Student: How does a binder grip a site that combines a strand's backbone hydrogen-bonding groups, oily side chains and scattered charges? The target is an aldolase/citrate lyase family protein from Gammaproteobacteria.

Target sequence: AIVLSRIESAAQVQRAIEAAFFTPLGKRGITGGRITGFGRLPLPEYIDLANRQAPIIPMIESRAGVEALSEILQLPGVGMIMEGALDLSLDLDLGPAPLHPQVWQALQGMADACLGAGIPFCANPRTPEQNAVWRARGVRSFLAGEDRGLLHNALKARLHSLQQ

Starting 63-residue minibinder: SYNVLLAIKIRNKKGEIEWIFVIFHGVDEEELEEIEELAKELLEDNDDDDFVVLDAEVYVQHS

Predicted starting complex, target first:
């Protein structure tokens, strides 16, 4: 899986799909499986492997991204849409205000578009109230954080909070 | 340096499958190893009443 920051057009996503399928990608896991060596395979095997295993995850975090979302959702290889409420608030000139009602309204519109396309929407709930709304709408993919600390306890606490 | 996506699959207390993601930007090799160990620990230390960790996958891309 590849997260694409600040996506603002279907063309950006299409170019990223092309780059992801023709450049080395590494996946490392312990018990959930490991996907390594994309750049080591001959081209035909590389293409076949990439088509099976490399979902593209655009992050929508600007007005332009929100406006492009319906076209993005039609591209093959898009496996999930991730919201970026903080950067969206900045792009909307609301300051660093990820909880702003206009941002919240945009996020709900994005989730509706993803539901209509059958594509998972990945939310980052910032309050228990947001979490409850997302769960009631059937959202089951969540961004726990970016650059969250590596301590096991801090991550477990965040996973726990997402269940409340 | 690397950009890393930690993808955690859980089963919640209602039996539903959820995916939880953590993004790490610009990490070095030592930090990547720590993220891989974190993924292993999440699977091994799986005694929470609210959810069961089913899988923890680490996706890595040069940045």
């Amino acid at each position: 899986a590849i997260v694409l920051s600040r996506i603002e057009s279907a063309a950006q996503v299409q170019r990223a799909i092309e780059a992801a399928f023709f450049t080395p990608l590494g996946k490392r896991g312990i018990t959930g499986g490991r996907i390594t060596g994309f750049g080591r395979l001959p081209l035909p095997e590389y293409i076949d492997l990439a088509n099976r295993q490399a979902p593209i995850i655009p992050m929508i975090e600007s007005r332009a991204g929100v406006e492009a979302l319906s076209e993005i959702l039609q591209l093959p290889g898009v496996g999930m849409i991730m919201e970026g409420a903080l950067d969206l608030s900045l792009d909307l000139d609301l300051g660093p205000a990820p909880l702003h009602p206009q941002v919240w309204q945009a996020l709900q519109g994005m989730a509706d578009a993803c539901l209509g396309a059958g594509i998972p929407f990945c939310a980052n709930p910032r309050t228990p109230e947001q979490n409850a709304v997302w769960r009631a709408r059937g959202v089951r993919s969540f961004l726990a954080g970016e650059d969250r600390g590596l301590l096991h306890n801090a991550l477990k606490a965040r996973l726990h909070s997402l269940q409340q | 340096s690397y950009n890393v996506l930690l993808a955690i699959k859980i089963r919640n207390k209602k039996g539903e499958i959820e995916w939880i993601f953590v993004i790490f930007h610009g990490v070095d090799e030592e930090e990547l190893e720590e993220i891989e160990e974190l993924a292993k620990e999440l699977l091994e230390d799986n005694d929470d009443d609210d959810f069961v960790v089913l899988d923890a996958e680490v996706y890595v891309q040069h940045s």

Tutor: The starting design lays its second strand alongside target residues Arg140 to Asp147, pairing backbone with backbone. All structures here are modelled, so every effect on binding is a prediction rather than a measurement. Each trial makes replacements in the parent, the best binder so far, and only an improvement is carried forward.

Student: Say we engineer Leu5Lys, Ile10Val, Ile23Val and Tyr59Phe into the binder. Gain, loss, or no real change?

Tutor: A large predicted loss, with no reliable pose. In the parent, Leu5 touches target Val3, and Ile23 meets target Leu143 and Glu146. Adding charge at the first and shortening the second plausibly spoils that packing.

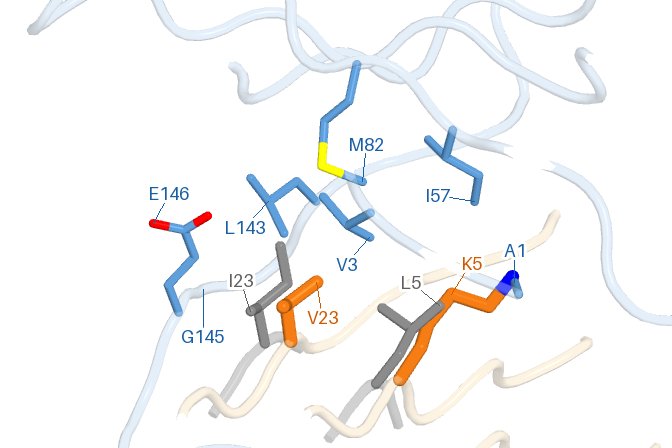
Ile23Val and Leu5Lys near target Val3, Leu143 and Glu146, with old side chains gray, new ones orange and target residues blue. Only one of the repeated predictions is pictured each time, with dashes for its possible hydrogen bonds; the text goes by what most predictions agree on, which may be fewer bonds.

Student: Is the combination Leu6Lys, Ile35Phe, Asp50Ala and Phe51Met favourable or unfavourable for binding?

Tutor: Strongly unfavourable in the prediction, and the placement is uncertain. The parent's Asp50 hydrogen-bonds to target His160 and Gln164, which alanine's side chain cannot do. Its Phe51 rests on target Leu159 and His160, and its Ile35 on target Leu150, so packing may suffer too.

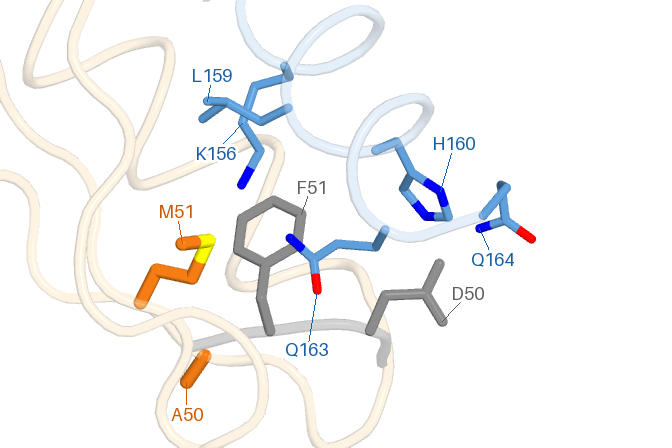
Asp50Ala and Phe51Met, laid onto the parent's pose, near target Leu159, His160 and Gln164.

Student: Evaluate the effect of Tyr2Phe, Ile23Met, Tyr59Ile and Gln61Asn on affinity.

Tutor: No discernible effect is predicted, so the parent stays. Binder Met23 reaches further, to target Val3, Met59 and Met82, but binder Phe21 loses target Leu143, and Ile59 only grazes target Ala1. These changes may cancel.

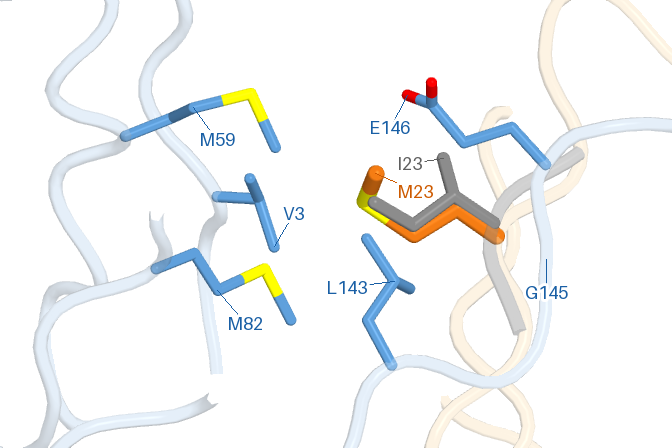
Ile23Met among target Val3, Met59, Met82 and Leu143.

Student: Say we introduce Gly26Asp, Lys40Arg, Tyr59Phe and Gln61His. Gain, loss, or no real change?

Tutor: A predicted gain, and this becomes the parent. On the binder's third strand, His61 hydrogen-bonds to the backbone of target Ala1 and leans on Ile2, while Phe59 keeps the Ala1 contact. Binder Asp26 adds a backbone hydrogen bond to target Arg148. Either new attachment could help, but neither is tested alone.

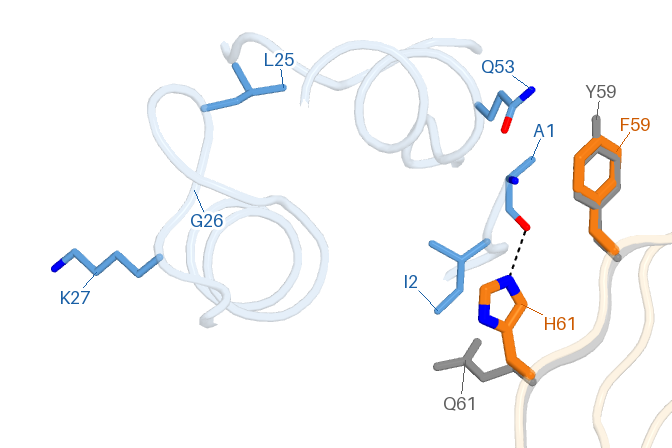
Tyr59Phe and Gln61His beside target Ala1 and Ile2.

Student: State whether Glu16Trp, Phe21Met, Ile23Met and Phe59Ser are favourable together.

Tutor: They are predicted to be strongly unfavourable. Binder Trp16 still touches target Arg140 but gives up the salt bridge. Binder Met21 keeps the ring's target neighbours, Met80, Met82, Cys122 and Leu143, though a flexible chain may fill that pocket less well.

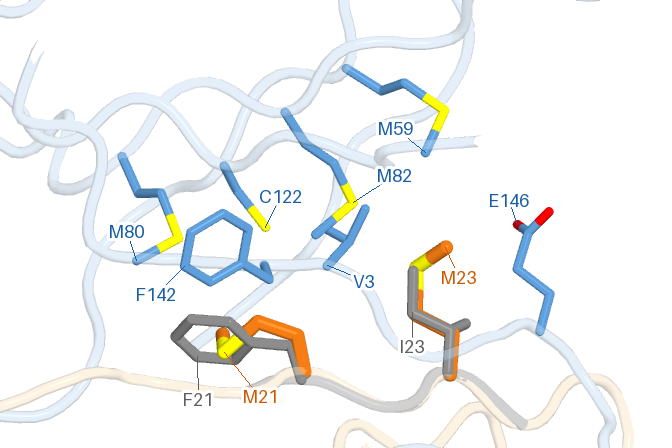
Phe21Met and Ile23Met near target Met59, Met80, Met82 and Cys122.

Student: How do Ile23Thr, Asp26Asn, Leu38Arg and His61Tyr affect affinity?

Tutor: Predicted affinity decreases. Binder Thr23, smaller and more polar, loses the packing against target Val3, Met82, Leu143 and Glu146, plus the backbone bond to Asp147. On the binder's helix, Arg38 lets go of target Leu155. Reduced hydrophobic burial is a likely cause.

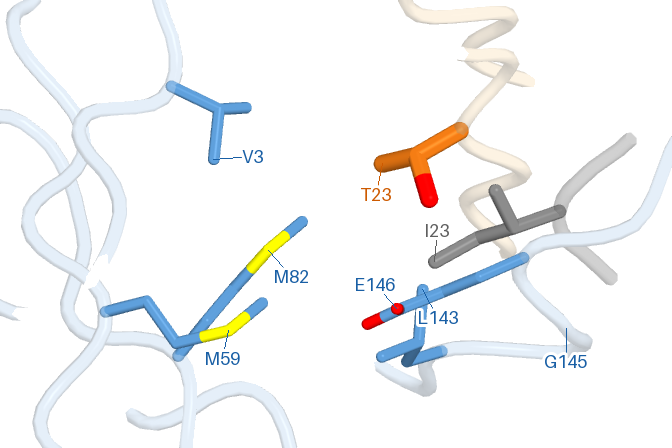
Ile23Thr near target Val3, Met82, Leu143 and Glu146.

Student: Suppose we make Ile20Phe, Phe21Leu, His25Asp and Phe51Tyr. Gain, loss, or neither?

Tutor: A predicted loss. Binder Phe20 keeps isoleucine's partners, but Leu21 no longer reaches target Cys122 or Leu143, suggesting an underfilled pocket. Binder Asp25 also loses contact with target Glu146, a fellow acid.

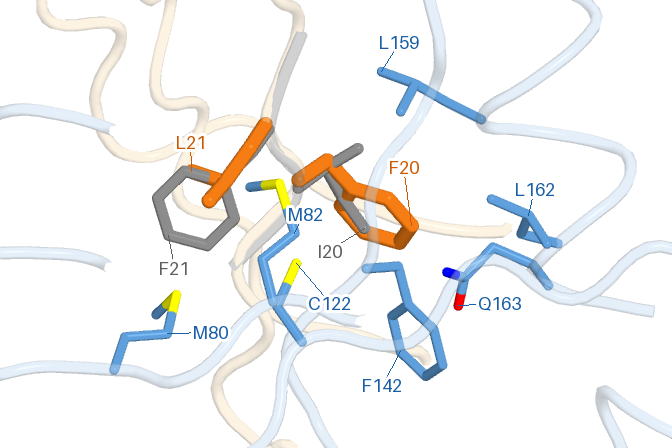
Phe21Leu and Ile20Phe near target Met80, Met82, Cys122 and Phe142.

Student: Are Glu18Lys, Ile20Arg, Leu38Glu and Glu41Asp favourable or unfavourable?

Tutor: Strongly unfavourable as modelled, with no trustworthy pose. Binder Lys18 reverses a charge that pairs with target Arg135 in the parent. Binder positions 20 and 38 acquire charges where they face target Phe142 and Leu155, respectively. Burying unpaired charges is costly, which may contribute.

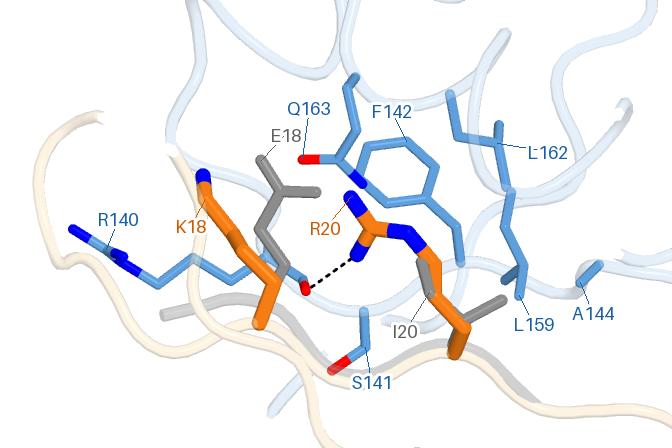
Ile20Arg and Glu18Lys near target Arg140, Phe142 and Leu159.

Student: Evaluate Leu5Ile, Phe21Gln, Phe24Ile and Phe59Leu.

Tutor: Computed affinity decreases sharply. Binder Gln21 keeps its backbone bonds, but of the pocket residues it touches only target Met82, so an amide seems poorly suited there. Binder Ile24 loses target Leu150, and Leu59 scarcely reaches target Ala1.

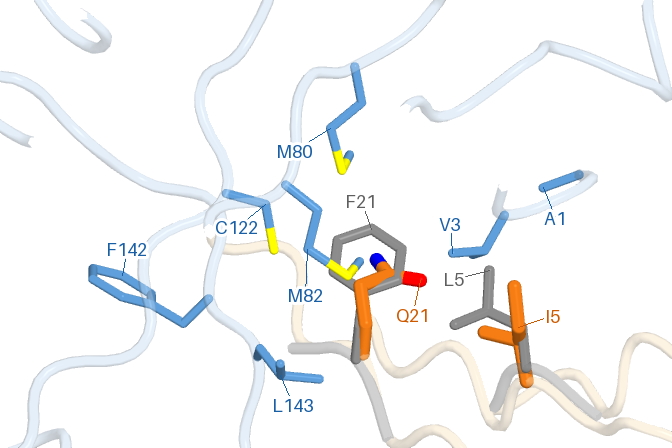
Phe21Gln and Leu5Ile near target Val3, Met80, Met82 and Cys122.

Student: Say we build in Glu16Lys, Ile20Tyr, Val22Met and Glu31Arg. Gain, loss, or no real change?

Tutor: A modelled loss. Binder Lys16 forfeits the salt bridge to target Arg140. Binder Tyr20 hydrogen-bonds to target Arg135 but leaves Ala144, Leu159 and Leu162. Closer contact between binder Met22 and the target strand apparently does not compensate.

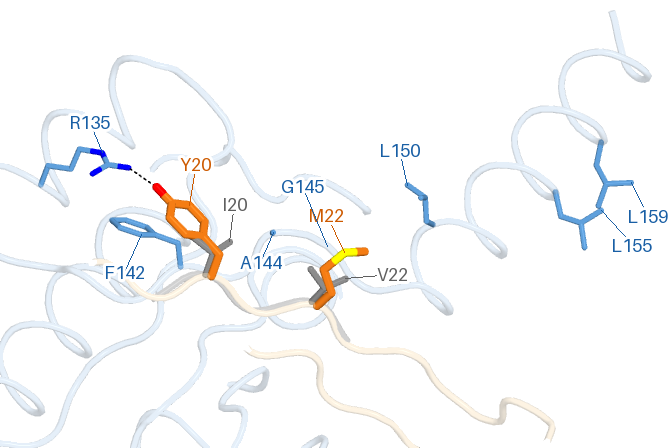
Ile20Tyr and Val22Met near target Arg135, Phe142 and Ala144.

Student: State whether Glu30Asp, Leu38Phe, Phe59Val and His61Ser favour binding.

Tutor: The prediction is unfavourable. Binder Phe38 adds a contact with target Lys156, but the smaller Val59 and Ser61 largely release target Ala1 and Ile2, which may outweigh it.

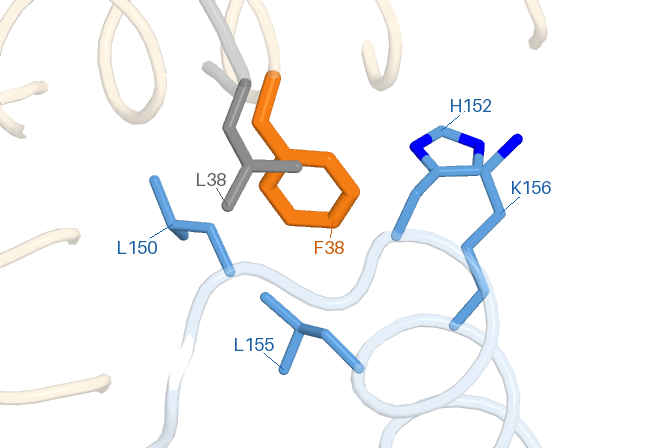
Leu38Phe beside target His152, Leu155 and Lys156.

Student: What do Glu18Trp, Val22Thr, Ile23His and Phe51Leu do to affinity?

Tutor: Expected affinity falls steeply. Binder His23 retains only target Val3 and loses the backbone bonds to Gly145 and Asp147. Binder Trp18 adds packing, yet the salt bridges to target Arg135 and Arg140 disappear. Extra bulk seems a poor substitute for strand and charge pairing.

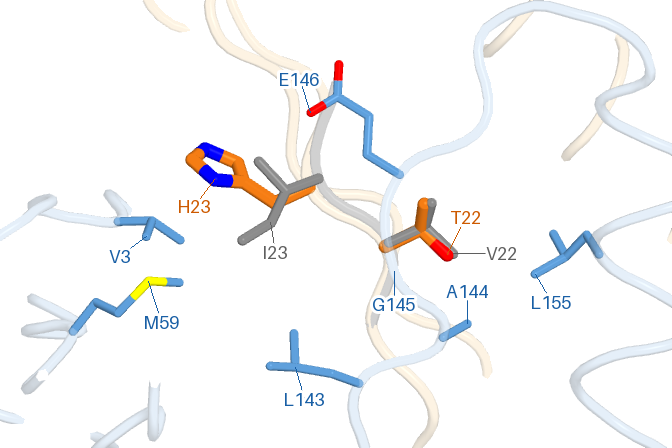
Ile23His and Val22Thr near target Val3, Leu143 and Gly145.

Student: Suppose we make Leu5Gly, Leu6Ile, Ile10Val and Leu42Met. Gain, loss, or neither?

Tutor: A large predicted loss. Binder Met42 gains target Leu159, but Gly5 loses target Val3, and binder His61 slips off target Ala1 and Ile2. Glycine may also destabilize the binder's first strand.

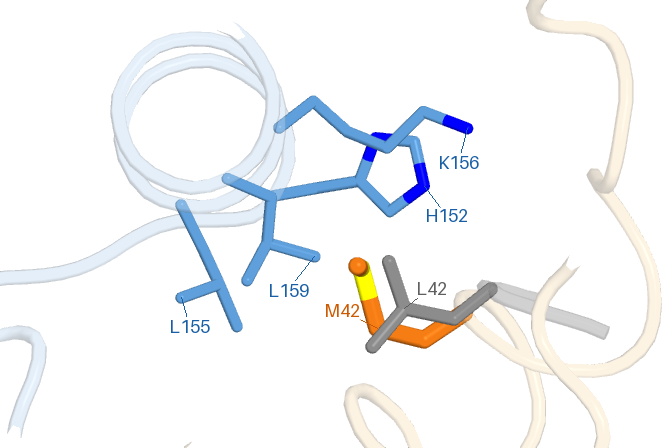
Leu42Met beside target Leu155, Lys156 and Leu159.

Student: Are Leu6Asn, Glu29Asp, Asp49Glu and Val52Thr favourable or unfavourable?

Tutor: Favourable in the prediction, and this becomes the parent. The old Leu6 only brushes target Leu155, and none of the new residues touches the target steadily. The pose shifts: binder His25 gains a hydrogen bond to target Glu146, while Ile8 and Ile20 leave target Leu159. The contacts do not clearly explain the improvement.

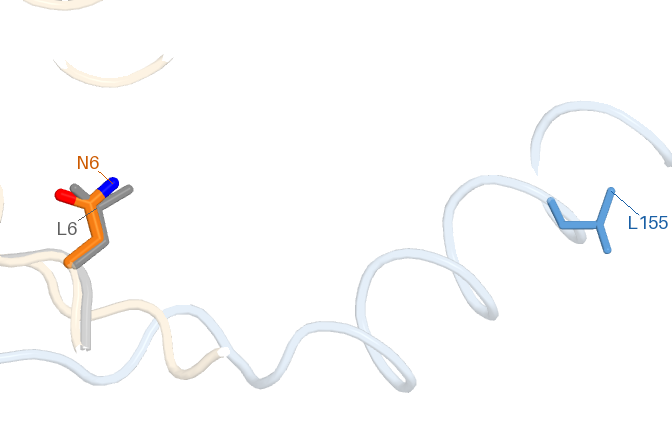
Leu6Asn near target Leu155.

Student: Evaluate the effect of Glu16Leu, Glu18Gln, Ile20Leu and His25Asn.

Tutor: Predicted affinity decreases greatly. Neutral residues at binder positions 16 and 18 lose the salt bridges to target Arg140 and Arg135, and binder Asn25 loses the hydrogen bond to target Glu146. Binder Leu20 still meets target Phe142, so the polar losses look the likelier cause.

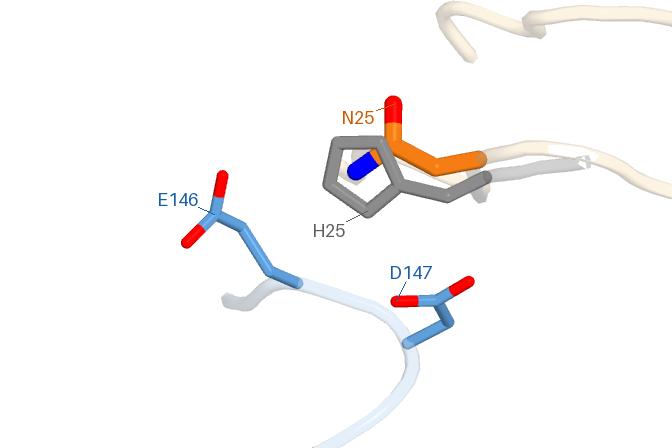
His25Asn near target Glu146 and Asp147, with the parent laid onto the new pose.

Student: Say we introduce Glu16Arg, Ile17Met, Glu18Met and Phe21Tyr. Gain, loss, or no real change?

Tutor: A large predicted loss. Binder Arg16 puts positive charge beside target Arg140, and Met18 cannot form a salt bridge with target Arg135. Binder Tyr21 keeps the pocket contacts and adds target Ser141, so charge is the more obvious suspect, although burying a hydroxyl could also cost something.

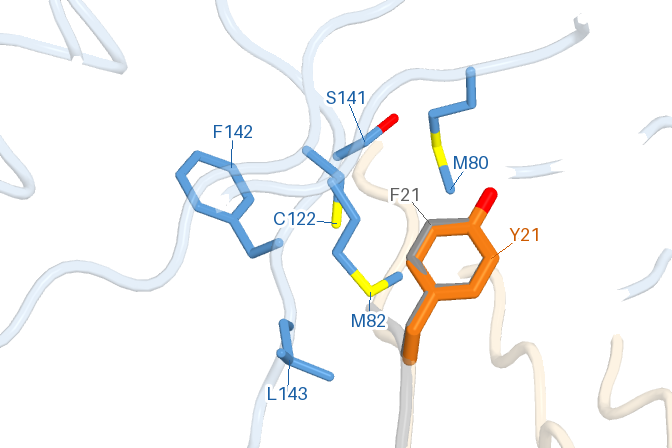
Phe21Tyr among target Met80, Met82, Cys122 and Ser141.

Student: Which design is best overall?

Tutor: The one carrying Gly26Asp, Lys40Arg, Tyr59Phe and Gln61His together with Leu6Asn, Glu29Asp, Asp49Glu and Val52Thr. It is predicted to be far better than the start, with a confidently modelled interface.

Final sequence: SYNVLNAIKIRNKKGEIEWIFVIFHDVDDEELEEIEELARELLEDNDDEDFTVLDAEVFVHHS

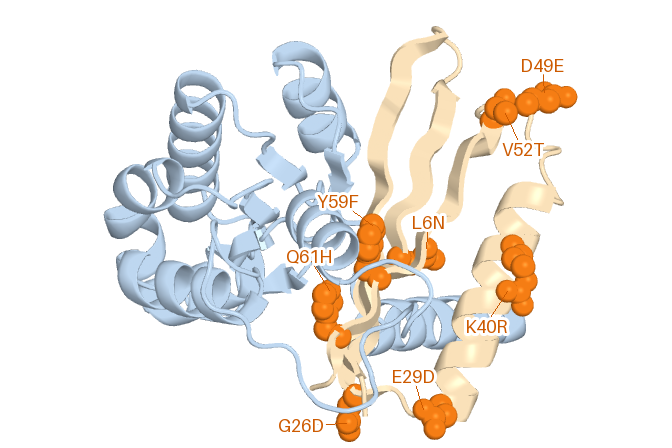
The final complex, with the target pale blue, the binder pale orange and side chains that differ from the start as orange spheres.

Student: What does this target want from a binder?

Tutor: The replacements come in groups, so individual preferences are inferences. The predictions favour a strand paired to the target's backbone through binder positions 19, 21 and 23. Along it, they favour phenylalanine at 21 for the methionine-lined pocket, isoleucine or perhaps methionine at 23, and isoleucine at 20 against target Phe142. Glutamates at binder 16 and 18 complement target Arg140 and Arg135, and binder His25 meets target Glu146. Binder Leu5, Phe59 and His61 cover the target's first residues.

The predictions argue against neutralizing or reversing those glutamates, putting polar or charged side chains at binder 20, 21 or 23, and trimming positions 5, 59 and 61 until they lose touch with the target.